# Nanobody design against a ChrR-like cupin domain-containing protein from Polyangiales

Target sequence: MELSVLRAHPDGGLTFLVRMREGARAERHGHPGGEETYVLTGKLRIDRRVDASNEPQPDATLSAGEYFFAPVGEVHEGFAVEETTFLVVAPGGIARP

Starting nanobody (numbered sequentially, as is the target): QVQLVESGGGLVQAGGSLRLSCAASGFTFSILAAHWYRQAPGKEREWVAAIIIERGTTHYADSVKGRFTISRDNAKNTVYLQMNSLKPEDTAVYYCNVIELDSSLTQDNYWGQGTQVTVSA

All structures and binding effects here are computed, so however believable they look, they are predictions and not measurements.

## CDR1 and CDR3

The first variant combines H35->I and T106->Y, and it underperforms the starting design in silico. Binder H35 rests against target A8 and hydrogen-bonds to the backbone of target H9. Isoleucine cannot make that bond and only grazes both residues. Y106 keeps the threonine's contacts with target A95 and R96, adds R28 and H29, and bonds to the R28 backbone. The loss at 35 may outweigh these gains, but the edits are not tested apart.

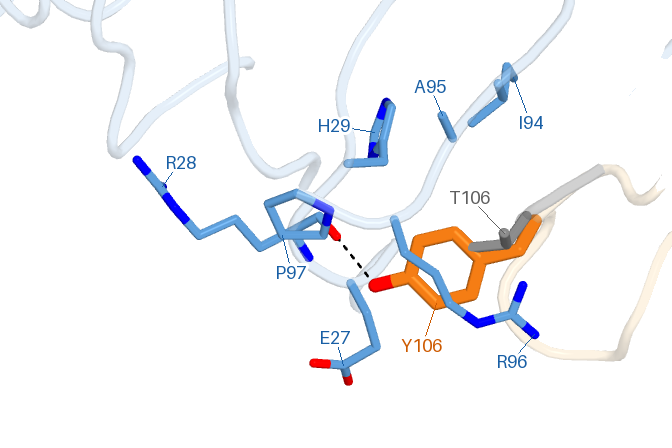
T106->Y among target R28, H29, A95 and R96, with the old side chain gray, the new one orange and the target's residues blue. Dashes in these pictures mark polar contacts in a single prediction; the text goes by what most predictions agree on, which may be fewer bonds.

L101->E with L105->T underperforms by a wide margin in silico, and no reliable pose emerges. Binder L101 normally lies on target L3 and L14, and binder L105 on target M1, L3 and I94. A carboxylate and a small polar side chain are probably poor partners for this greasy surface.

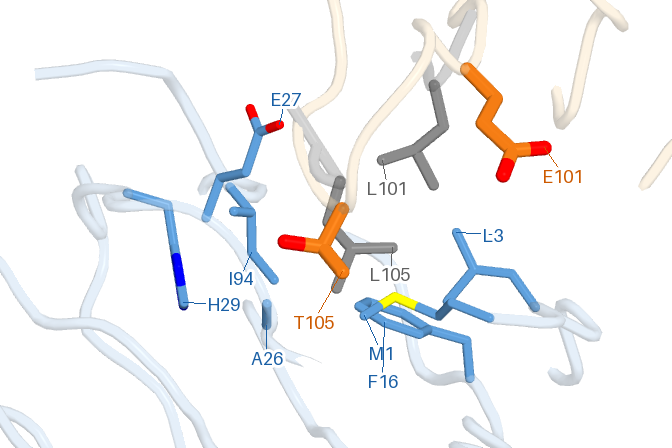
L105->T and L101->E, with target M1, L3, F16 and I94.

Pairing L105->P with Q107->N also underperforms heavily in silico and leaves the binding mode uncertain. Binder Q107 touches target L14, bonds to the backbone of target G12, and pairs its main chain with that of target I94. Asparagine is one carbon shorter and may not reach G12, while proline removes leucine's reach and restricts the loop.

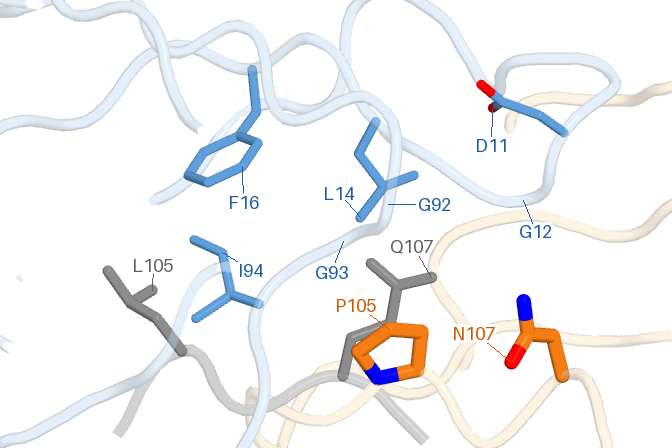
L105->P and Q107->N laid onto the earlier design's pose, near target G12, L14, F16 and I94.

## CDR2 and the CDR3 tip

With I52->L and S104->Q, the variant matches the running best in silico. Leucine covers the same target stretch as isoleucine, V5 through A8, so the branching seems unimportant. Position 104 stays marginal, brushing target R25 and E27 instead of E27 and H29. The salt bridge from binder D102 to target R96 disappears without an evident net cost.

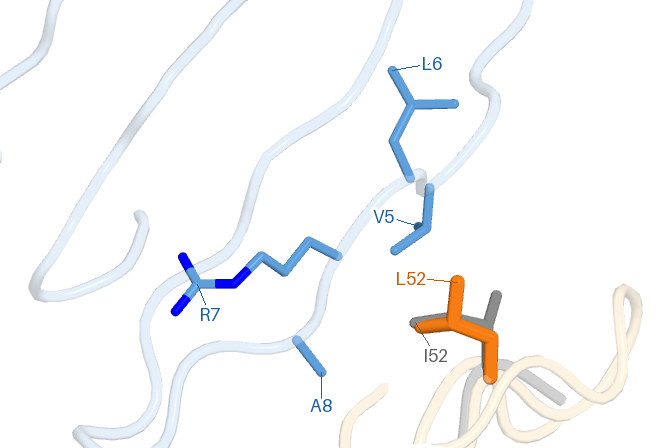
I52->L beside target V5, L6, R7 and A8.

E54->H plus L105->D underperforms severely in silico, with no dependable pose. Binder E54 has only a glancing contact with target L3 to lose. The likelier problem is aspartate at 105, since burying a charge among hydrophobic residues means stripping away its water.

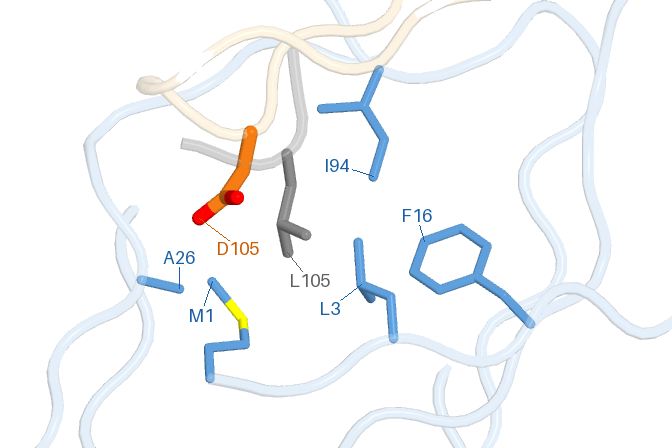
L105->D with target M1, L3, F16, A26 and I94.

I52->L returns alongside T106->I, and the pair comes out level with the running best in silico. L52 again preserves the contacts along the target strand. I106 adds target H29 to A95 and R96, with no visible benefit. Neither edit is carried forward.

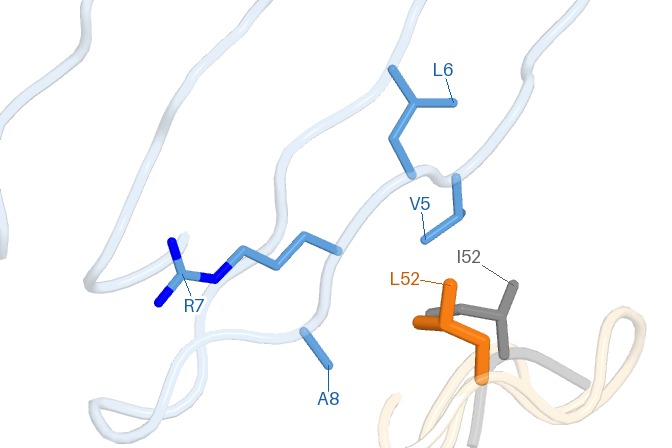
I52->L against the target strand from V5 to A8.

The variant carrying R55->Y and S104->L underperforms in silico. Binder R55 hydrogen-bonds to both target S4 and the backbone of target V5, whereas tyrosine keeps only the S4 bond. L104 settles against target E27, an acidic partner with little to offer a leucine. Arginine's long reach and several donors plausibly suit the strand better.

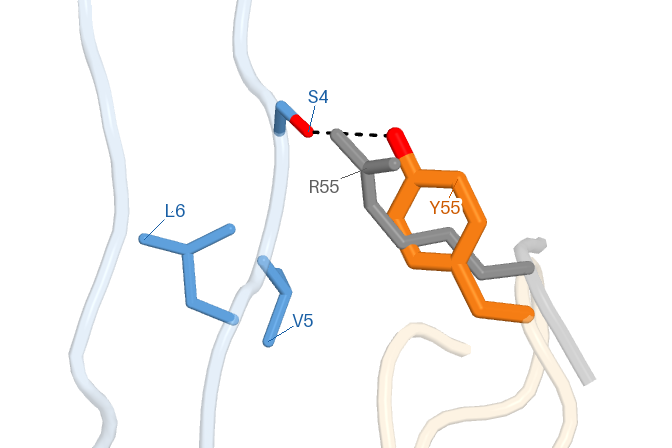
R55->Y next to target S4, V5 and L6.

## Around target A8 and along CDR3

A33->V together with E100->R outperforms the starting design in silico and becomes the running best. Valine turns a faint contact with target A8 into real packing, as though filling a small gap. Neither glutamate nor arginine at 100 holds a steady target contact, so any contribution from the charge reversal would be indirect. Elsewhere, binder L105 gains target A26 and loses I94, and binder H35 gives up its bond to the target H9 backbone. Both edits carry forward, and the credit cannot be divided.

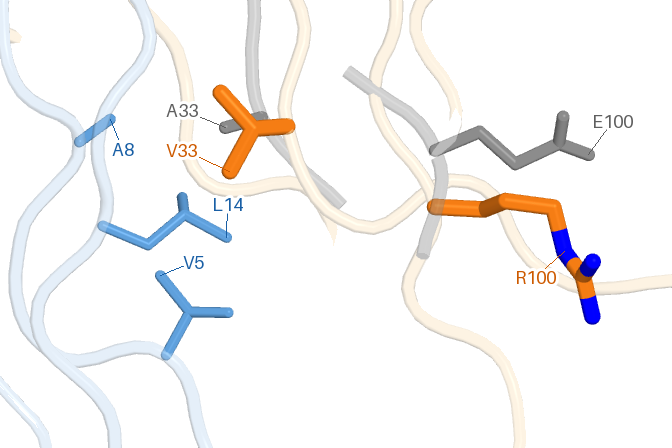
A33->V and E100->R, with target V5, A8 and L14.

Next come Q107->R and D108->G, which underperform drastically in silico and yield no trustworthy pose. In the running best, binder Q107 bonds to the backbones of target G12 and I94, and binder D108 forms a salt bridge with target R96. Glycine removes that bridge and loosens the loop, while arginine may be too long to reproduce glutamine's bonds.

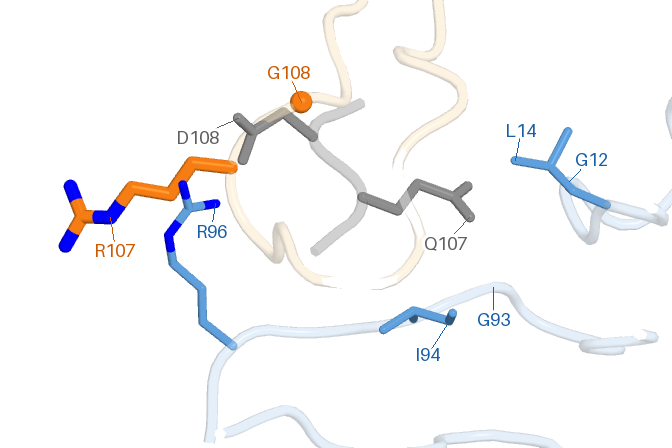
Q107->R and D108->G laid onto the earlier design's pose, near target G12, I94 and R96.

Combining L105->V with D108->Q gives a variant that underperforms in silico. Binder L105 now reaches target M1, L3, F16, V18 and A26, but valine retains only M1 and F16. Neutral Q108 loses the bridge to target R96, and binder L101 slips off target F16. Being hydrophobic appears insufficient at 105 without the length to fill the pocket, though the lost charge pair could also explain the drop.

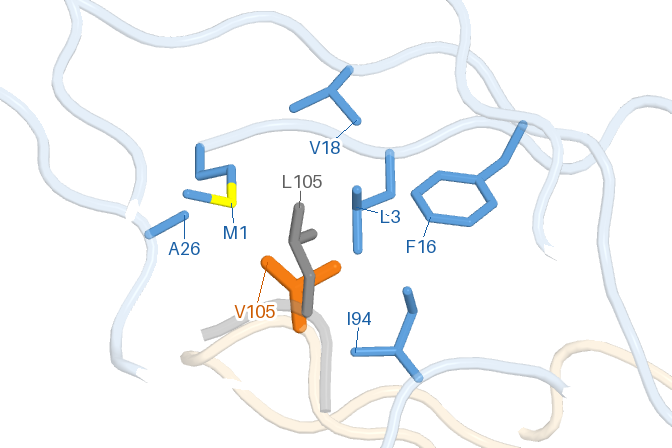
L105->V among target M1, L3, F16, V18 and A26.

E54->D and I99->V, each one carbon shorter, together underperform in silico. D54 loses what little contact glutamate has with target L3. Binder I99 sits against target G12, while valine merely skims target L14, a residue that binder Q107 picks up. Reduced filling at 99 is the more natural explanation.

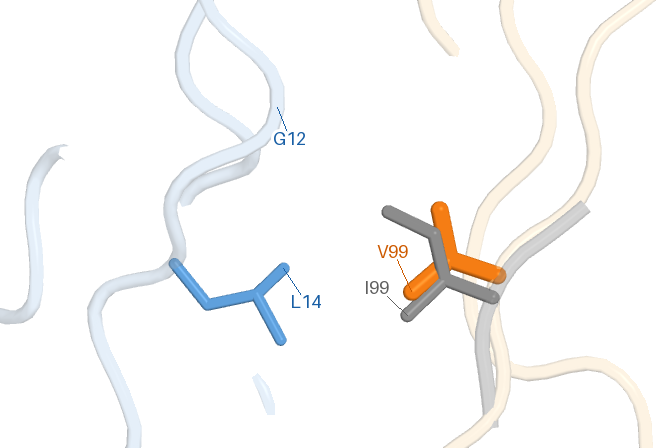
I99->V near target G12 and L14.

L105->P, this time with T106->D, greatly underperforms in silico, and the pose is again unresolved. Proline cannot be expected to span the pocket as leucine does. Aspartate replaces a threonine lying on target A95 and R96, and any attraction to that arginine does not rescue the pair.

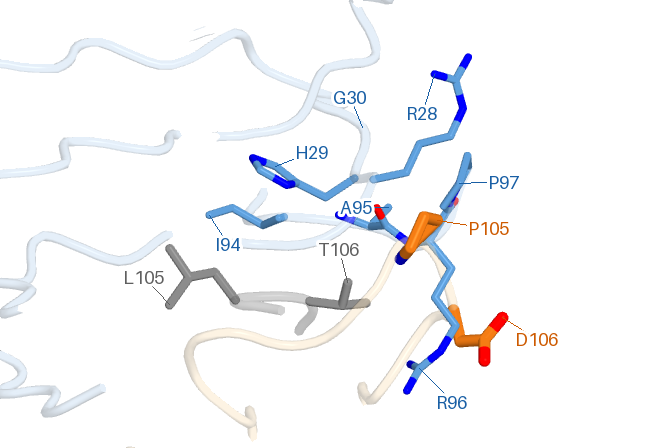
L105->P and T106->D laid onto the earlier design's pose, near target H29, I94, A95 and R96.

## The pocket around binder position 105 and the N-terminal strand

The variant with L32->V and L105->F outperforms the running best in silico and takes its place. V32 touches target V5 just as leucine does. Phenylalanine keeps all of leucine's partners and extends to target H29 and I94, which suggests that the pocket has room for a ring. Binder I99 also gains target L14. The improvement comes despite losing the binder D102 bridge to target R96 and the main-chain pairing of binder Q107 with target I94.

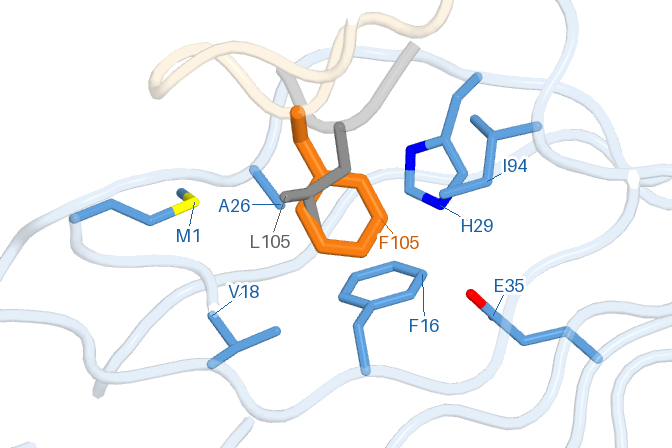
L105->F surrounded by target M1, F16, V18, A26, H29 and I94.

Adding T106->W and D108->Y produces a variant that underperforms in silico. W106 spreads over target A95, R96 and P97 and bonds to the target R28 backbone, but Y108 trades the R96 salt bridge for a passing touch. Binder F105 also loses target F16 and H29, and binder L101 loses F16. As with tyrosine at 106, extra contact at the rim seems not to repay losses elsewhere.

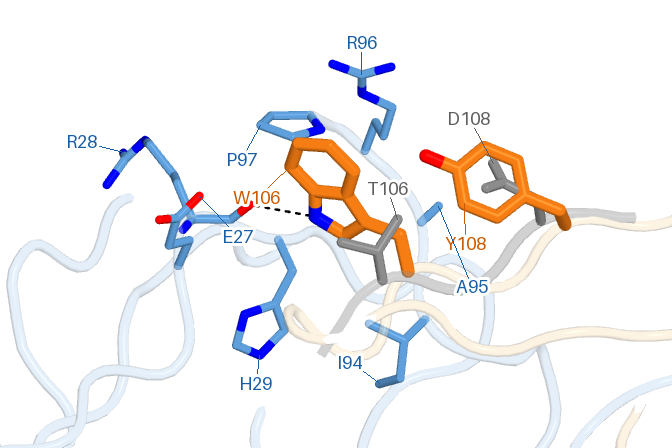
T106->W and D108->Y, with target R28, A95, R96 and P97.

A50->P with F105->Y outperforms in silico, making this variant the running best. Proline presses on target A8, which alanine hardly reaches, and binder W47 gains target A8 and H9. Binder Y37 shifts its hydrogen bond from the backbone of target P10 to that of D11. Y105 keeps phenylalanine's partners except target V18, and its hydroxyl bonds to target E35. The pocket thus appears to welcome a polar tip on a hydrophobic ring, although either edit could account for the gain.

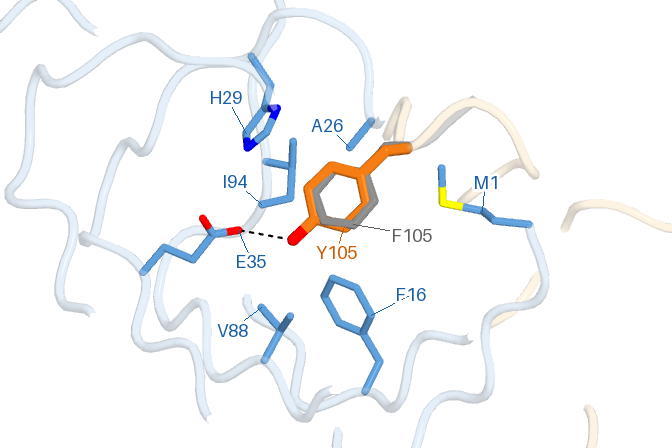
F105->Y with target M1, F16, A26, H29, E35 and I94.

V33->W and P50->Y underperform by a large margin in silico, with no credible pose. Both binder positions already touch target A8 with compact side chains. Two large rings probably overfill that space and hold the surfaces apart.

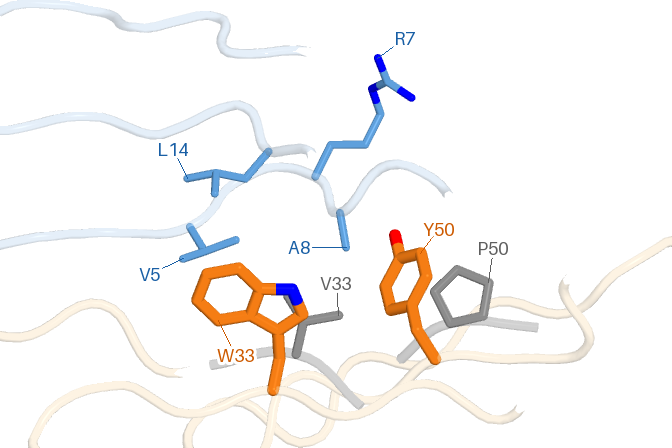
V33->W and P50->Y around target V5, R7, A8 and L14.

When L101->V accompanies S104->Q, the variant underperforms in silico. V101 keeps target L3 but no longer reaches F16, and binder Y105 loses L3. Q104 preserves serine's packing and main-chain bond with target E27. Since S104->Q also appears in an earlier neutral variant, the shortening at 101 is the stronger suspect.

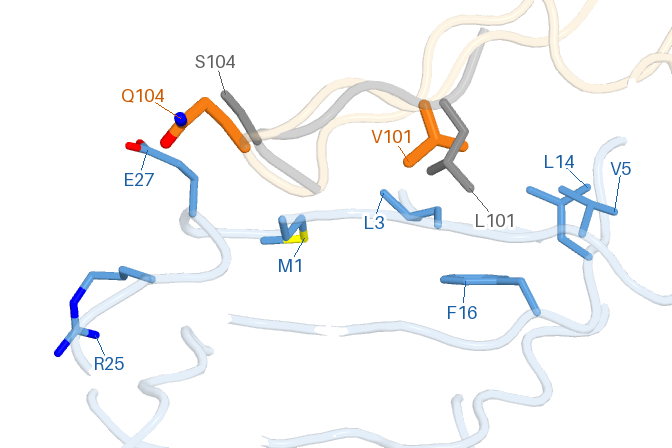
S104->Q and L101->V, with target L3, F16 and E27.

V32->R paired with Y105->W ties with the running best in silico and is not adopted. R32 stays on target V5 and adds a bond to the target L3 backbone. Tryptophan gains target V18 and F86 but loses L3 and the E35 hydrogen bond, while binder S104 lets go of target E27. Gains and losses may simply cancel.

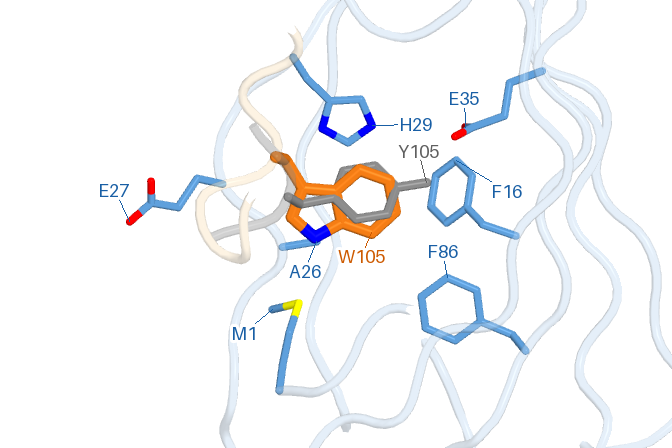
Y105->W among target M1, F16, A26, H29, E35 and F86.

I52->R with D102->M underperforms sharply in silico. R52 keeps target V5 and L6 and bonds to the L6 backbone, but loses target R7, whose positive charge may repel it. M102 remains peripheral, just brushing target L3 and R96. Binder W47 also loses target A8, and binder Y105 loses target L3. These modest contact changes do not fully explain so large a drop.

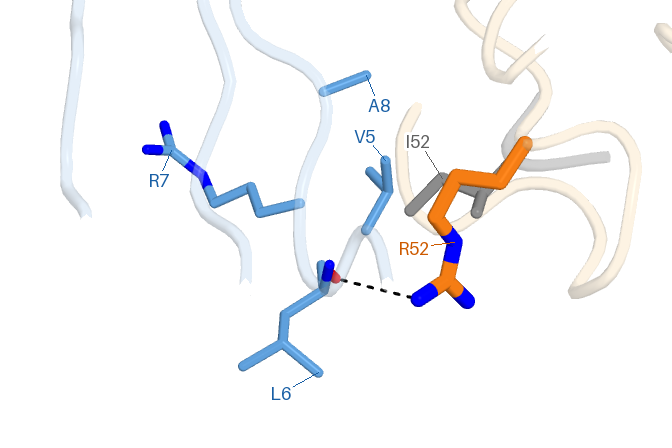
I52->R alongside target V5, L6, R7 and A8.

## What this target wants from a binder

The best design overall carries L32->V, A33->V, A50->P, E100->R and L105->Y. It far outperforms the starting design in silico, and its interface is predicted with confidence.

Its sequence: QVQLVESGGGLVQAGGSLRLSCAASGFTFSIVVAHWYRQAPGKEREWVAPIIIERGTTHYADSVKGRFTISRDNAKNTVYLQMNSLKPEDTAVYYCNVIRLDSSYTQDNYWGQGTQVTVSA

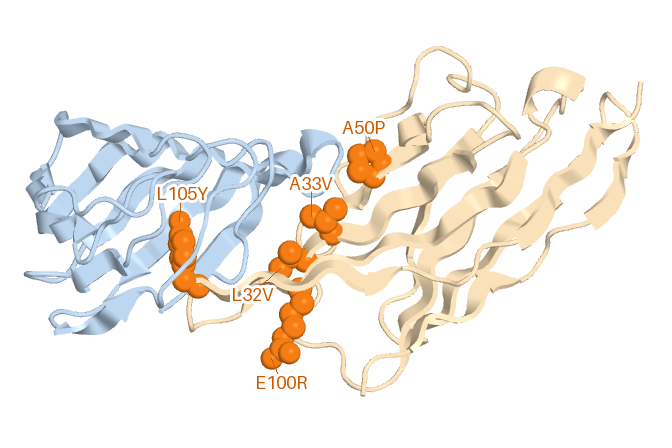
The whole final complex, with the target pale blue, the binder pale orange and the side chains that differ from the start as orange spheres.

Because every variant changes two positions, preferences at single positions are inferences. The predictions favor an aromatic residue at binder 105, in the pocket lined by target M1, L3, F16, A26, H29 and I94. Tyrosine also bonds to target E35, and tryptophan appears tolerated. Beside it, they favor keeping the full length of binder L101 on target L3 and F16, and of binder I99 on target G12 and L14.

Along the target's N-terminal strand, the predictions favor compact hydrophobic residues: binder V33 and P50 against target A8, and isoleucine or leucine at 52. Binder W47 covers target A8 through P10, with binder Y37 bonding to the D11 backbone. The polar anchors to keep are binder R55 for target S4 and V5, Q107 for the target G12 and I94 backbones, and D108 for target R96. Binder positions 32 and 104 look more permissive.

The predictions disfavor short, charged or proline residues at 105, shortening or charging 101, large rings at 33 and 50 together, and arginine at 52. Every variant that removes D108 also falls behind, and added bulk at 106 shows no predicted benefit in any pairing tried.